# Side-chain choices for a nanobody against UPF0235 protein AMJ59_06245

How can a binder hold a surface where oily side chains, charges and exposed backbone lie side by side? Burying the oily groups is useful, but polar groups stripped of water need new partners. A nanobody meets this problem on UPF0235 protein AMJ59_06245, from Gammaproteobacteria bacterium SG8_31. All structures and outcomes here are computer predictions, not measurements.

Target: MTGGGPCRWRGEALVCELRVQPRGGRDQFSGRIGNRVKVRIGCAPVDGAANDALMRFLADSFGVTRAHIRLVAGHKGRNKTVEIISPRKIPAEIRDCVDN

Starting nanobody: QVQLVESGGGLVQPRGSLRLSCAASGFTSPPLFMSWYRQAPGKEREMVSTILVFSDSKNYSDSVKGRFTISRDNAKNTVYLHMNSLKPEDTAVYYCNAQTKKEDPWGQGTQVTVSS

Co-folded model of the target and the binder:
Amino acid sequence: MTGGGPCRWRGEALVCELRVQPRGGRDQFSGRIGNRVKVRIGCAPVDGAANDALMRFLADSFGVTRAHIRLVAGHKGRNKTVEIISPRKIPAEIRDCVDN
Amino acid sequence: QVQLVESGGGLVQPRGSLRLSCAASGFTSPPLFMSWYRQAPGKEREMVSTILVFSDSKNYSDSVKGRFTISRDNAKNTVYLHMNSLKPEDTAVYYCNAQTKKEDPWGQGTQVTVSS
């Protein structure tokens, strides 16, 4: 239970705690709430479609394919835990959220 | 202030090899990634290879996988790109980039030209 940030390394994977926000413009990281990174997803909040949009946004943001993104927890809610395997970059907006 | 200095570019024959170096200095916080990008005339800058510093995990774009190798000398803050089996489409300015928590410094670039 070390490191205080919402994004933590586990081996070569980055495990991120997210709060997905309902509709509002384009997909983007939008700050931090508690120990979670806020993520705005622009598509309608239908659970399956929102998760697909989130996975695509994360893949693009970390420079990986969808195969490198796993939804670990939170399939039905706004609070999600995701695993990004071997990211190629970290989005500038959340670098201070990454635990070393 | 952070400086990244690329070297090793030049003119090379197809199927030839070249080694690029990037010497880094002046970091105020440790880099998370050190990377090579390239930009051909009229094209957008694209990632070639990146290394996650703390784990030495390496990634390559599909266009160079199997032909290029990234490596890092931990003691010298130097990153290398070994380029083998070079093709005319590898012609570009190659840039070194580092990503820290606070900043994304870029080098000035080194030209690689692969001619027939």
């Amino acid at each position: 239970m070390t490191g205080g940030g919402p994004c933590r390394w586990r081996g070569e994977a980055l495990v991120c705690e997210l709060r997905v926000q309902p509709r509002g413009g384009r997909d983007q990281f939008s700050g931090r709430i508690g120990n979670r990174v806020k993520v705005r997803i622009g598509c309608a909040p239908v659970d399956g479609a929102a998760n697909d949009a989130l996975m695509r946004f994360l893949a693009d943001s970390f420079g990986v394919t969808r195969a490198h993104i796993r939804l670990v927890a939170g399939h039905k809610g706004r609070n999600k835990t995701v695993e990004i395997i071997s990211p190629r970059k970290i989005p500038a907006e959340i670098r201070d959220c990454v635990d070393n | 202030q952070v400086q990244l200095v690329e070297s090793g570019g030049g003119l090379v024959q197809p199927r030839g090899s070249l080694r690029l170096s990037c010497a880094a200095s002046g970091f105020t916080s440790p880099p998370l990634f050190m990377s090579w990008y390239r930009q051909a005339p009229g094209k957008e800058r694209e990632m070639v290879s990146t290394i996650l510093v703390f784990s030495d995990s390496k990634n390559y774009s599909d266009s160079v996988k199997g032909r290029f190798t990234i490596s890092r000398d931990n003691a010298k803050n130097t990153v290398y790109l070994h380029m083998n089996s070079l093709k005319p489409e590898d012609t570009a300015v190659y840039y070194c980039n580092a990503q820290t928590k606070k900043e994304d410094p870029w080098g000035q670039g080194t030209q690689v030209t692969v001619s027939s």

Numbering runs sequentially along each chain, without an antibody scheme. Each round makes a substitution in the working design, the best so far, and is judged against it.

## Round 1: Ser57Thr

Would Ser57Thr, in the binder's CDR2 loop, be a step backward?

Result: No, the prediction is more like standing still. Threonine adds a methyl group and rests against target Glu12 as serine does, while binder Asn59 loses contact with target Arg88. Serine stays.

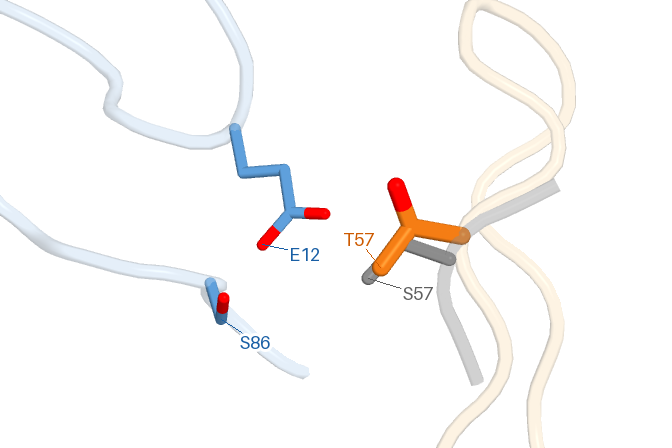
Ser57Thr near target Glu12 and Ser86, with the old side chain gray, the new one orange and target residues blue. Throughout, dashed lines are the polar contacts of just the one model drawn; the text counts only contacts that most of the models share.

## Round 2: Leu52Val

True or false: Leu52Val, in CDR2, would cost the binder some binding.

Result: True, predicted binding is lost. Leucine lies against Trp9, on a target strand, and the variant cannot be placed reliably. The shorter valine may fail to reach that ring.

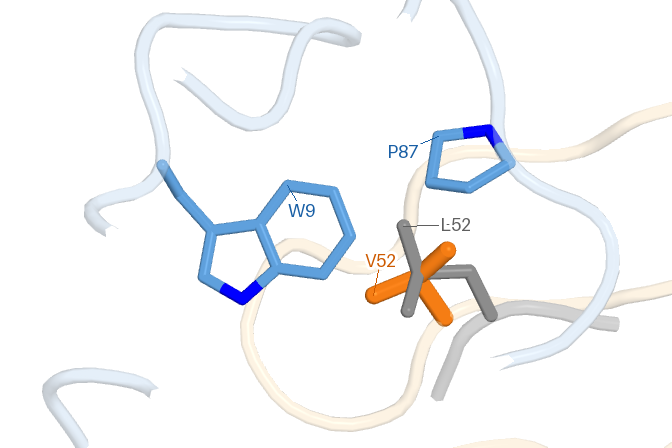
Leu52Val with target Trp9 and Pro87.

## Round 3: Phe33Asn

True or false: Phe33Asn, in CDR1, would boost affinity.

Result: False; predicted affinity goes down. Phenylalanine covers the target loop from Pro87 to Ile90. Asparagine yields no dependable model, perhaps because a small amide poorly replaces that nonpolar surface.

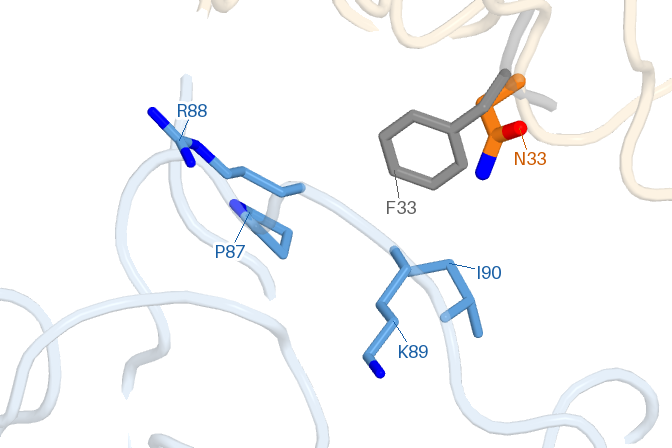
Phe33Asn with target Pro87, Arg88, Lys89 and Ile90.

## Round 4: Phe33Trp

Would Phe33Trp tighten or loosen the grip on the target?

Result: Loosen it, by prediction. Tryptophan is aromatic too, but the binding arrangement becomes uncertain. Its double ring may be too bulky for the target loop that phenylalanine covers.

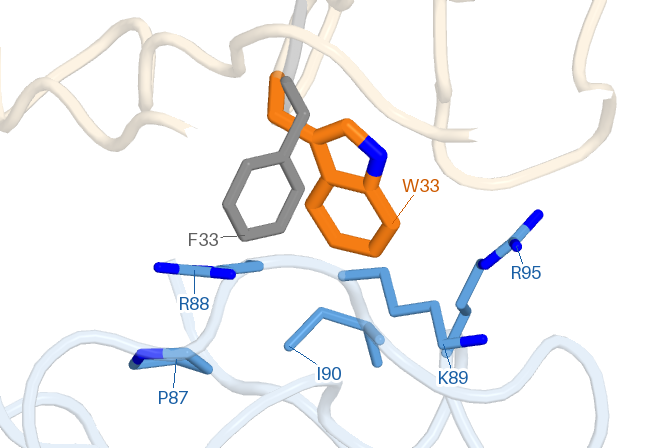
Phe33Trp, laid onto the earlier design's pose, with target Pro87 to Ile90 and Arg95.

## Round 5: Leu32Phe

Does Leu32Phe, in CDR1, disrupt association with the target?

Result: No, predicted association is promoted. Leucine only grazes target Asn100, whereas phenylalanine reaches target Ile90, Arg95 and Val98. The ring seems to fill unused space, outweighing a lost contact between binder Thr50 and target Arg88. Phe32 joins the working design.

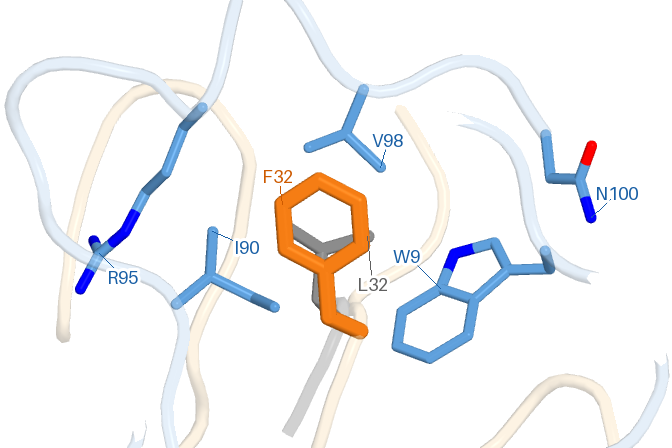
Leu32Phe with target Trp9, Ile90, Arg95, Val98 and Asn100.

## Round 6: Ser57Thr

With Phe32 in the binder, would Ser57Thr be a step backward?

Result: No, predicted binding again stands about still. Serine now hydrogen-bonds to target Glu12, while threonine merely brushes target Glu12 and Ser86. That bond appears dispensable, though serine stays.

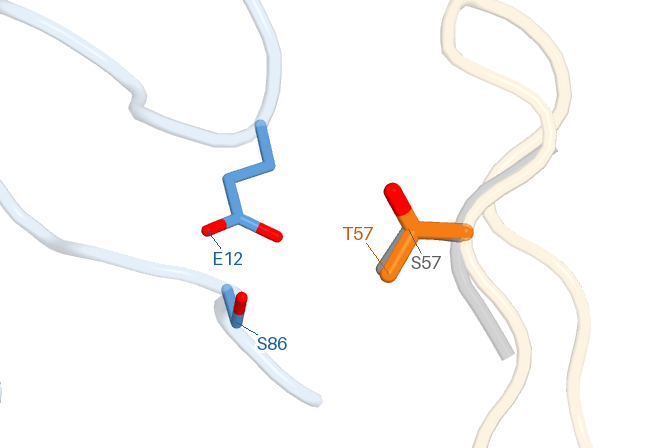
Ser57Thr with target Glu12 and Ser86.

## Round 7: Ser55Arg

True or false: Ser55Arg, in CDR2, would cost the binder some binding.

Result: False; predicted binding is retained. Serine skims target Gly11 and Glu12. Arginine skims only Gly11, forming no salt bridge with the nearby acid, and is not adopted.

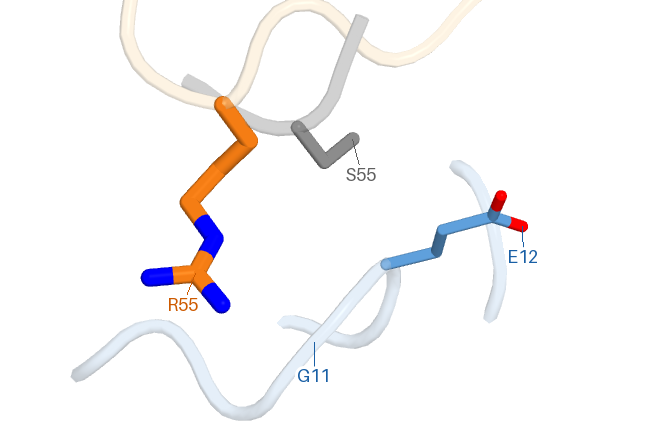
Ser55Arg with target Gly11 and Glu12.

## Round 8: Gln99Asn

True or false: Gln99Asn, in CDR3, would boost affinity.

Result: False; predicted affinity falls. Glutamine lies along target Lys89, Ile90 and Arg95 and hydrogen-bonds to the Ile90 backbone. Asparagine leaves the complex poorly defined; being shorter, it may bury its amide without a partner.

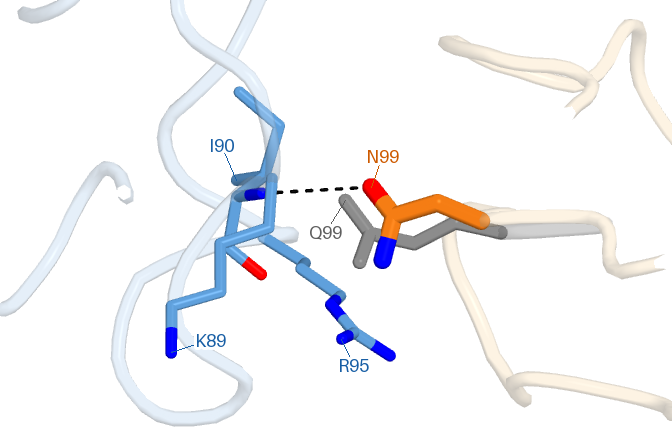
Gln99Asn with target Lys89, Ile90 and Arg95.

## Round 9: Thr100Glu

Would Thr100Glu, in CDR3, tighten or loosen the grip?

Result: Likely neither, in the model. Both residues hydrogen-bond to target Arg95 through their own backbone, which probably explains why the side chain matters little. Threonine stays.

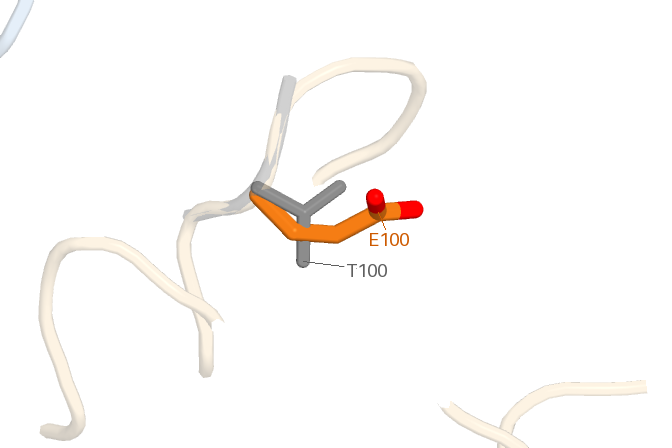
Thr100Glu, with no target residue close enough to draw.

## Round 10: Ser55Asp

Does Ser55Asp, in CDR2, disrupt association?

Result: Yes, predicted association is severely disrupted, and no trustworthy arrangement emerges. Serine sits beside target Gly11 and Glu12. Since arginine is tolerated here, repulsion from Glu12 is a likelier cause than size.

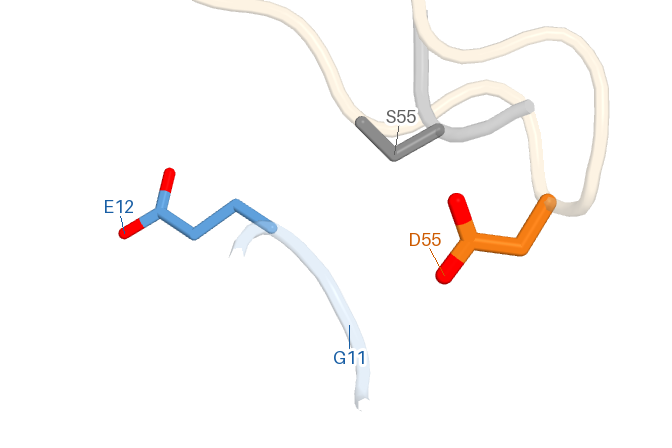
Ser55Asp with target Gly11 and Glu12.

## Round 11: Phe54Leu

Would Phe54Leu, in CDR2, be a step backward?

Result: No, predicted binding holds about steady. Leucine keeps phenylalanine's contact with target Trp9 but not with Asn100. Binder Lys101 meets target Asp96, and backbone bonds from binder Lys101 and Lys102 to target Arg95 appear as binder Phe32 and Gln99 leave that arginine. These shifts may cancel. Phenylalanine stays.

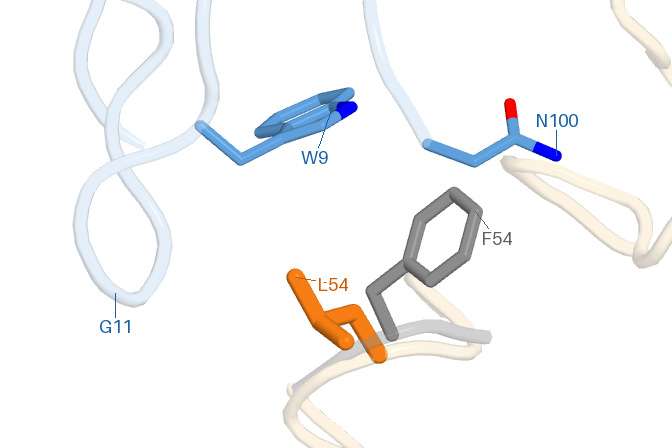
Phe54Leu with target Trp9, Gly11 and Asn100.

## Round 12: Lys101Trp

True or false: Lys101Trp, in CDR3, would cost the binder some binding.

Result: True, predicted binding weakens. Lysine donates a hydrogen bond to the backbone of target Val98. The variant has no reliable placement, plausibly because a rigid ring cannot mimic lysine's flexible, charged tip.

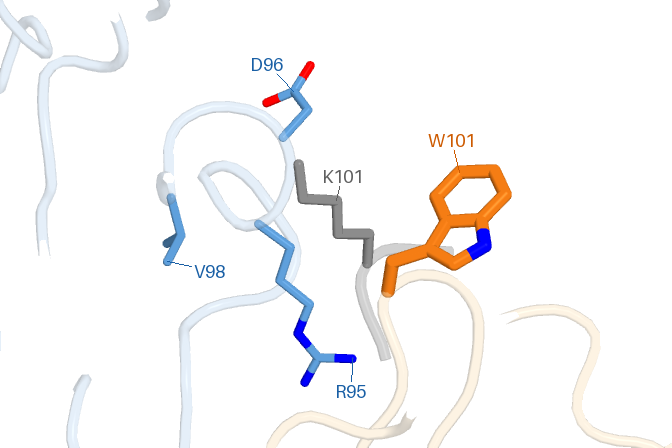
Lys101Trp with target Arg95, Asp96 and Val98.

## Round 13: Phe33Trp

True or false: beside binder Phe32, Phe33Trp would boost affinity.

Result: False; predicted affinity drops sharply. Phe33 still spans target Pro87 to Ile90, and tryptophan again leaves the docking uncertain. Crowding remains a reasonable explanation.

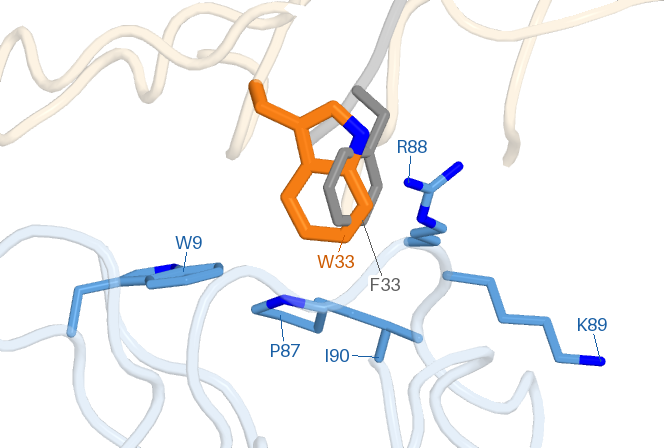
Phe33Trp with target Trp9 and Pro87 to Ile90.

## Round 14: Phe33Leu

Would Phe33Leu tighten or loosen the grip?

Result: Tighten it, the model predicts. Leucine keeps target Lys89 and Ile90 but releases Pro87 and Arg88. Binder Thr50 now meets target Arg88 and hydrogen-bonds to its backbone, and binder Ser57 bonds to target Ser86. However, binder Phe32 leaves target Ile90 and Arg95, and binder Gln99 leaves target Lys89. A smaller, still nonpolar side chain may let CDR2 settle closer. Leu33 is carried forward.

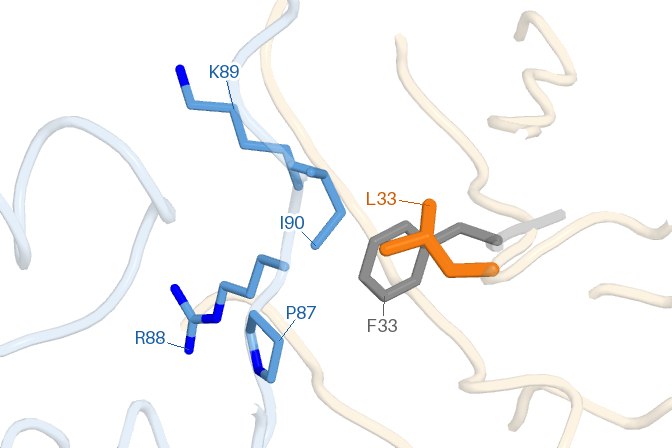
Phe33Leu with target Pro87, Arg88, Lys89 and Ile90.

## Round 15: Lys101Leu

Does Lys101Leu, in CDR3, disrupt association?

Result: Yes, predicted association suffers badly, with no credible complex. Lysine now lies against target Asp96, hydrogen-bonds to the Asp96 and Val98 backbones, and forms a salt bridge with target Asp99. Leucine, like tryptophan, lacks the amino group that this oxygen-rich patch seems to need.

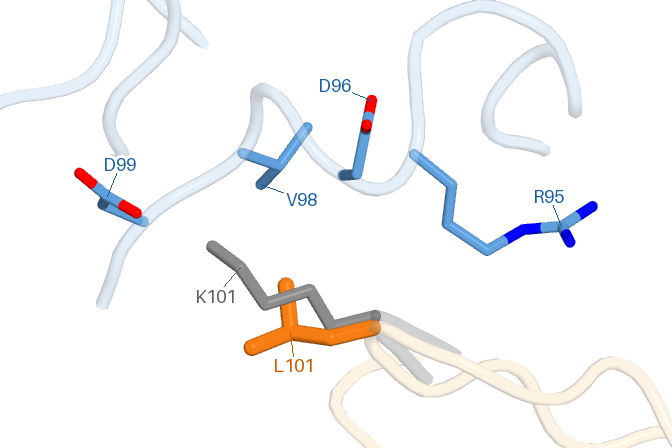
Lys101Leu, laid onto the earlier design's pose, with target Arg95, Asp96, Val98 and Asp99.

## Round 16: Ser35Thr

Would Ser35Thr, in CDR1, be a step backward?

Result: Yes, predicted binding worsens. Both side chains make only glancing contact with target Arg88, so the contacts do not explain the loss.

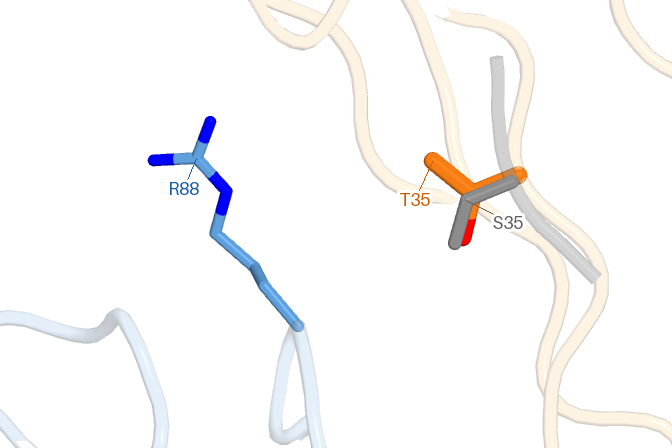
Ser35Thr with target Arg88.

## Round 17: Gln99Pro

True or false: Gln99Pro, in CDR3, would cost the binder some binding.

Result: False; predicted binding is retained. Proline gives up glutamine's contact and hydrogen bond with target Ile90 and meets target Arg95 instead. Binder Lys101 loses its Val98 bond and its packing against Asp96 on the target. Perhaps in compensation, binder Phe32 regains target Ile90 and Arg95, and binder Leu52 reaches target Pro87. Glutamine stays, though its bond appears replaceable.

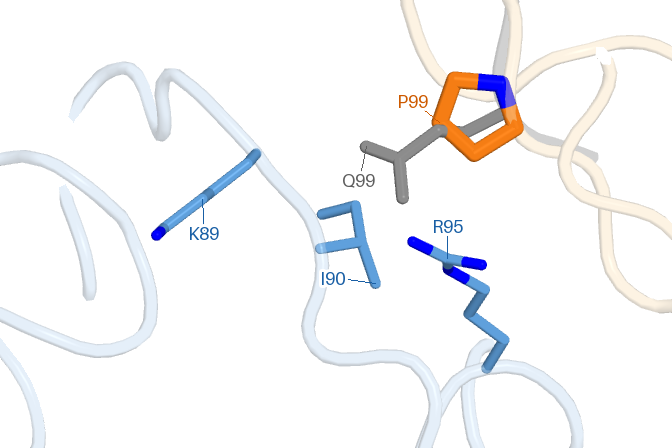
Gln99Pro with target Lys89, Ile90 and Arg95.

## Round 18: Phe54Lys

True or false: Phe54Lys, in CDR2, would boost affinity.

Result: True, predicted affinity goes up. Phenylalanine rests on target Trp9 and Asn100, whereas lysine hydrogen-bonds to the backbone of Asn100, the last residue in the chain. A positive charge may suit this acidic tail better than either nonpolar option. Binder Lys101 loses its salt bridge to target Asp99, so that pairing seems optional. Lys54 is kept.

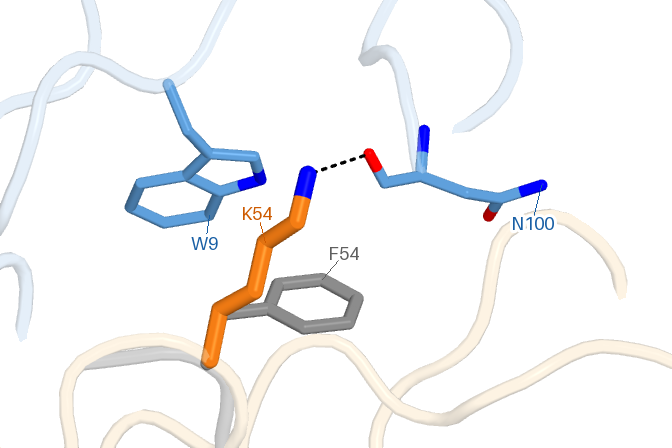
Phe54Lys with target Trp9 and Asn100.

## Round 19: Asn59Ser

Would Asn59Ser, in CDR2, tighten or loosen the grip?

Result: Tighten it, by prediction. Serine keeps asparagine's contact with target Arg88 but drops its hydrogen bond to the target Ser86 backbone. The contacts alone do not account for the gain. Ser59 is kept.

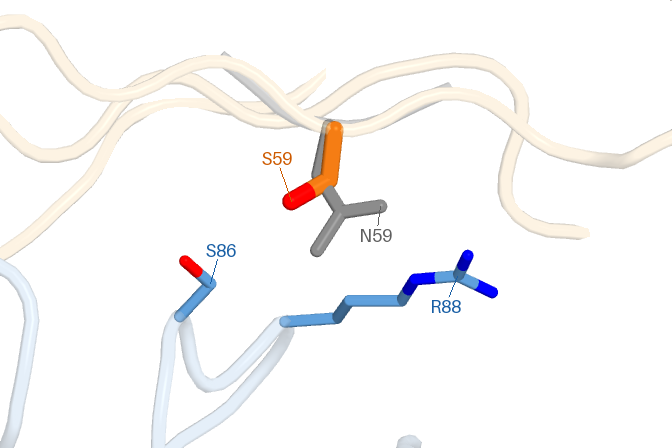
Asn59Ser with target Ser86 and Arg88.

## What this target wants from a binder

The best design carries Leu32Phe + Phe33Leu + Phe54Lys + Asn59Ser. It has a confidently modelled interface and is predicted to bind far better than the starting nanobody.

Final nanobody: QVQLVESGGGLVQPRGSLRLSCAASGFTSPPFLMSWYRQAPGKEREMVSTILVKSDSKSYSDSVKGRFTISRDNAKNTVYLHMNSLKPEDTAVYYCNAQTKKEDPWGQGTQVTVSS

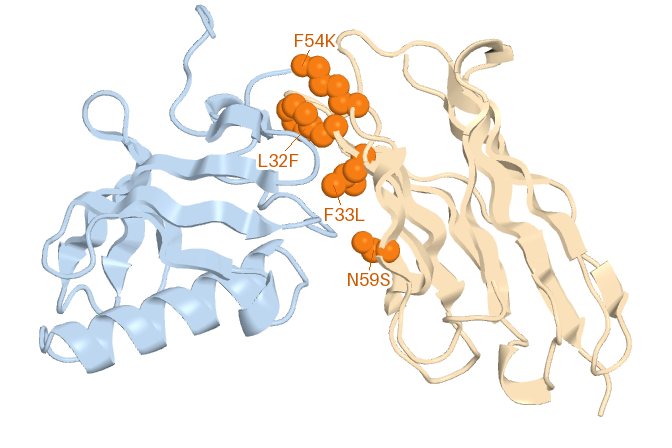
The final complex, with the target pale blue, the binder pale orange and side chains that differ from the start as orange spheres.

The predictions favor nonpolar side chains of well-matched size at the core. Binder Phe32 ends up against target Trp9, Val98 and Asn100, binder Leu33 against target Lys89 and Ile90, and binder Leu52 against target Trp9, Glu12 and Pro87. Target Arg88 is cradled by binder Met47, Thr50, Ser59 and the Tyr60 backbone, with serine preferred over asparagine at 59.

Around that core, they favor long polar side chains that reach the target's backbone: binder Lys54 to target Asn100, Lys101 to target Asp96 and Val98, and Gln99 to target Ile90, although proline also serves at 99. Binder Asp104 pairs with target Arg95, a salt bridge these rounds leave untested.

Binder positions 57 and 100 tolerate the substitutions tried. The predictions argue against tryptophan or asparagine at 33, threonine at 35, valine at 52, aspartate at 55, asparagine at 99, and hydrophobic replacements for Lys101.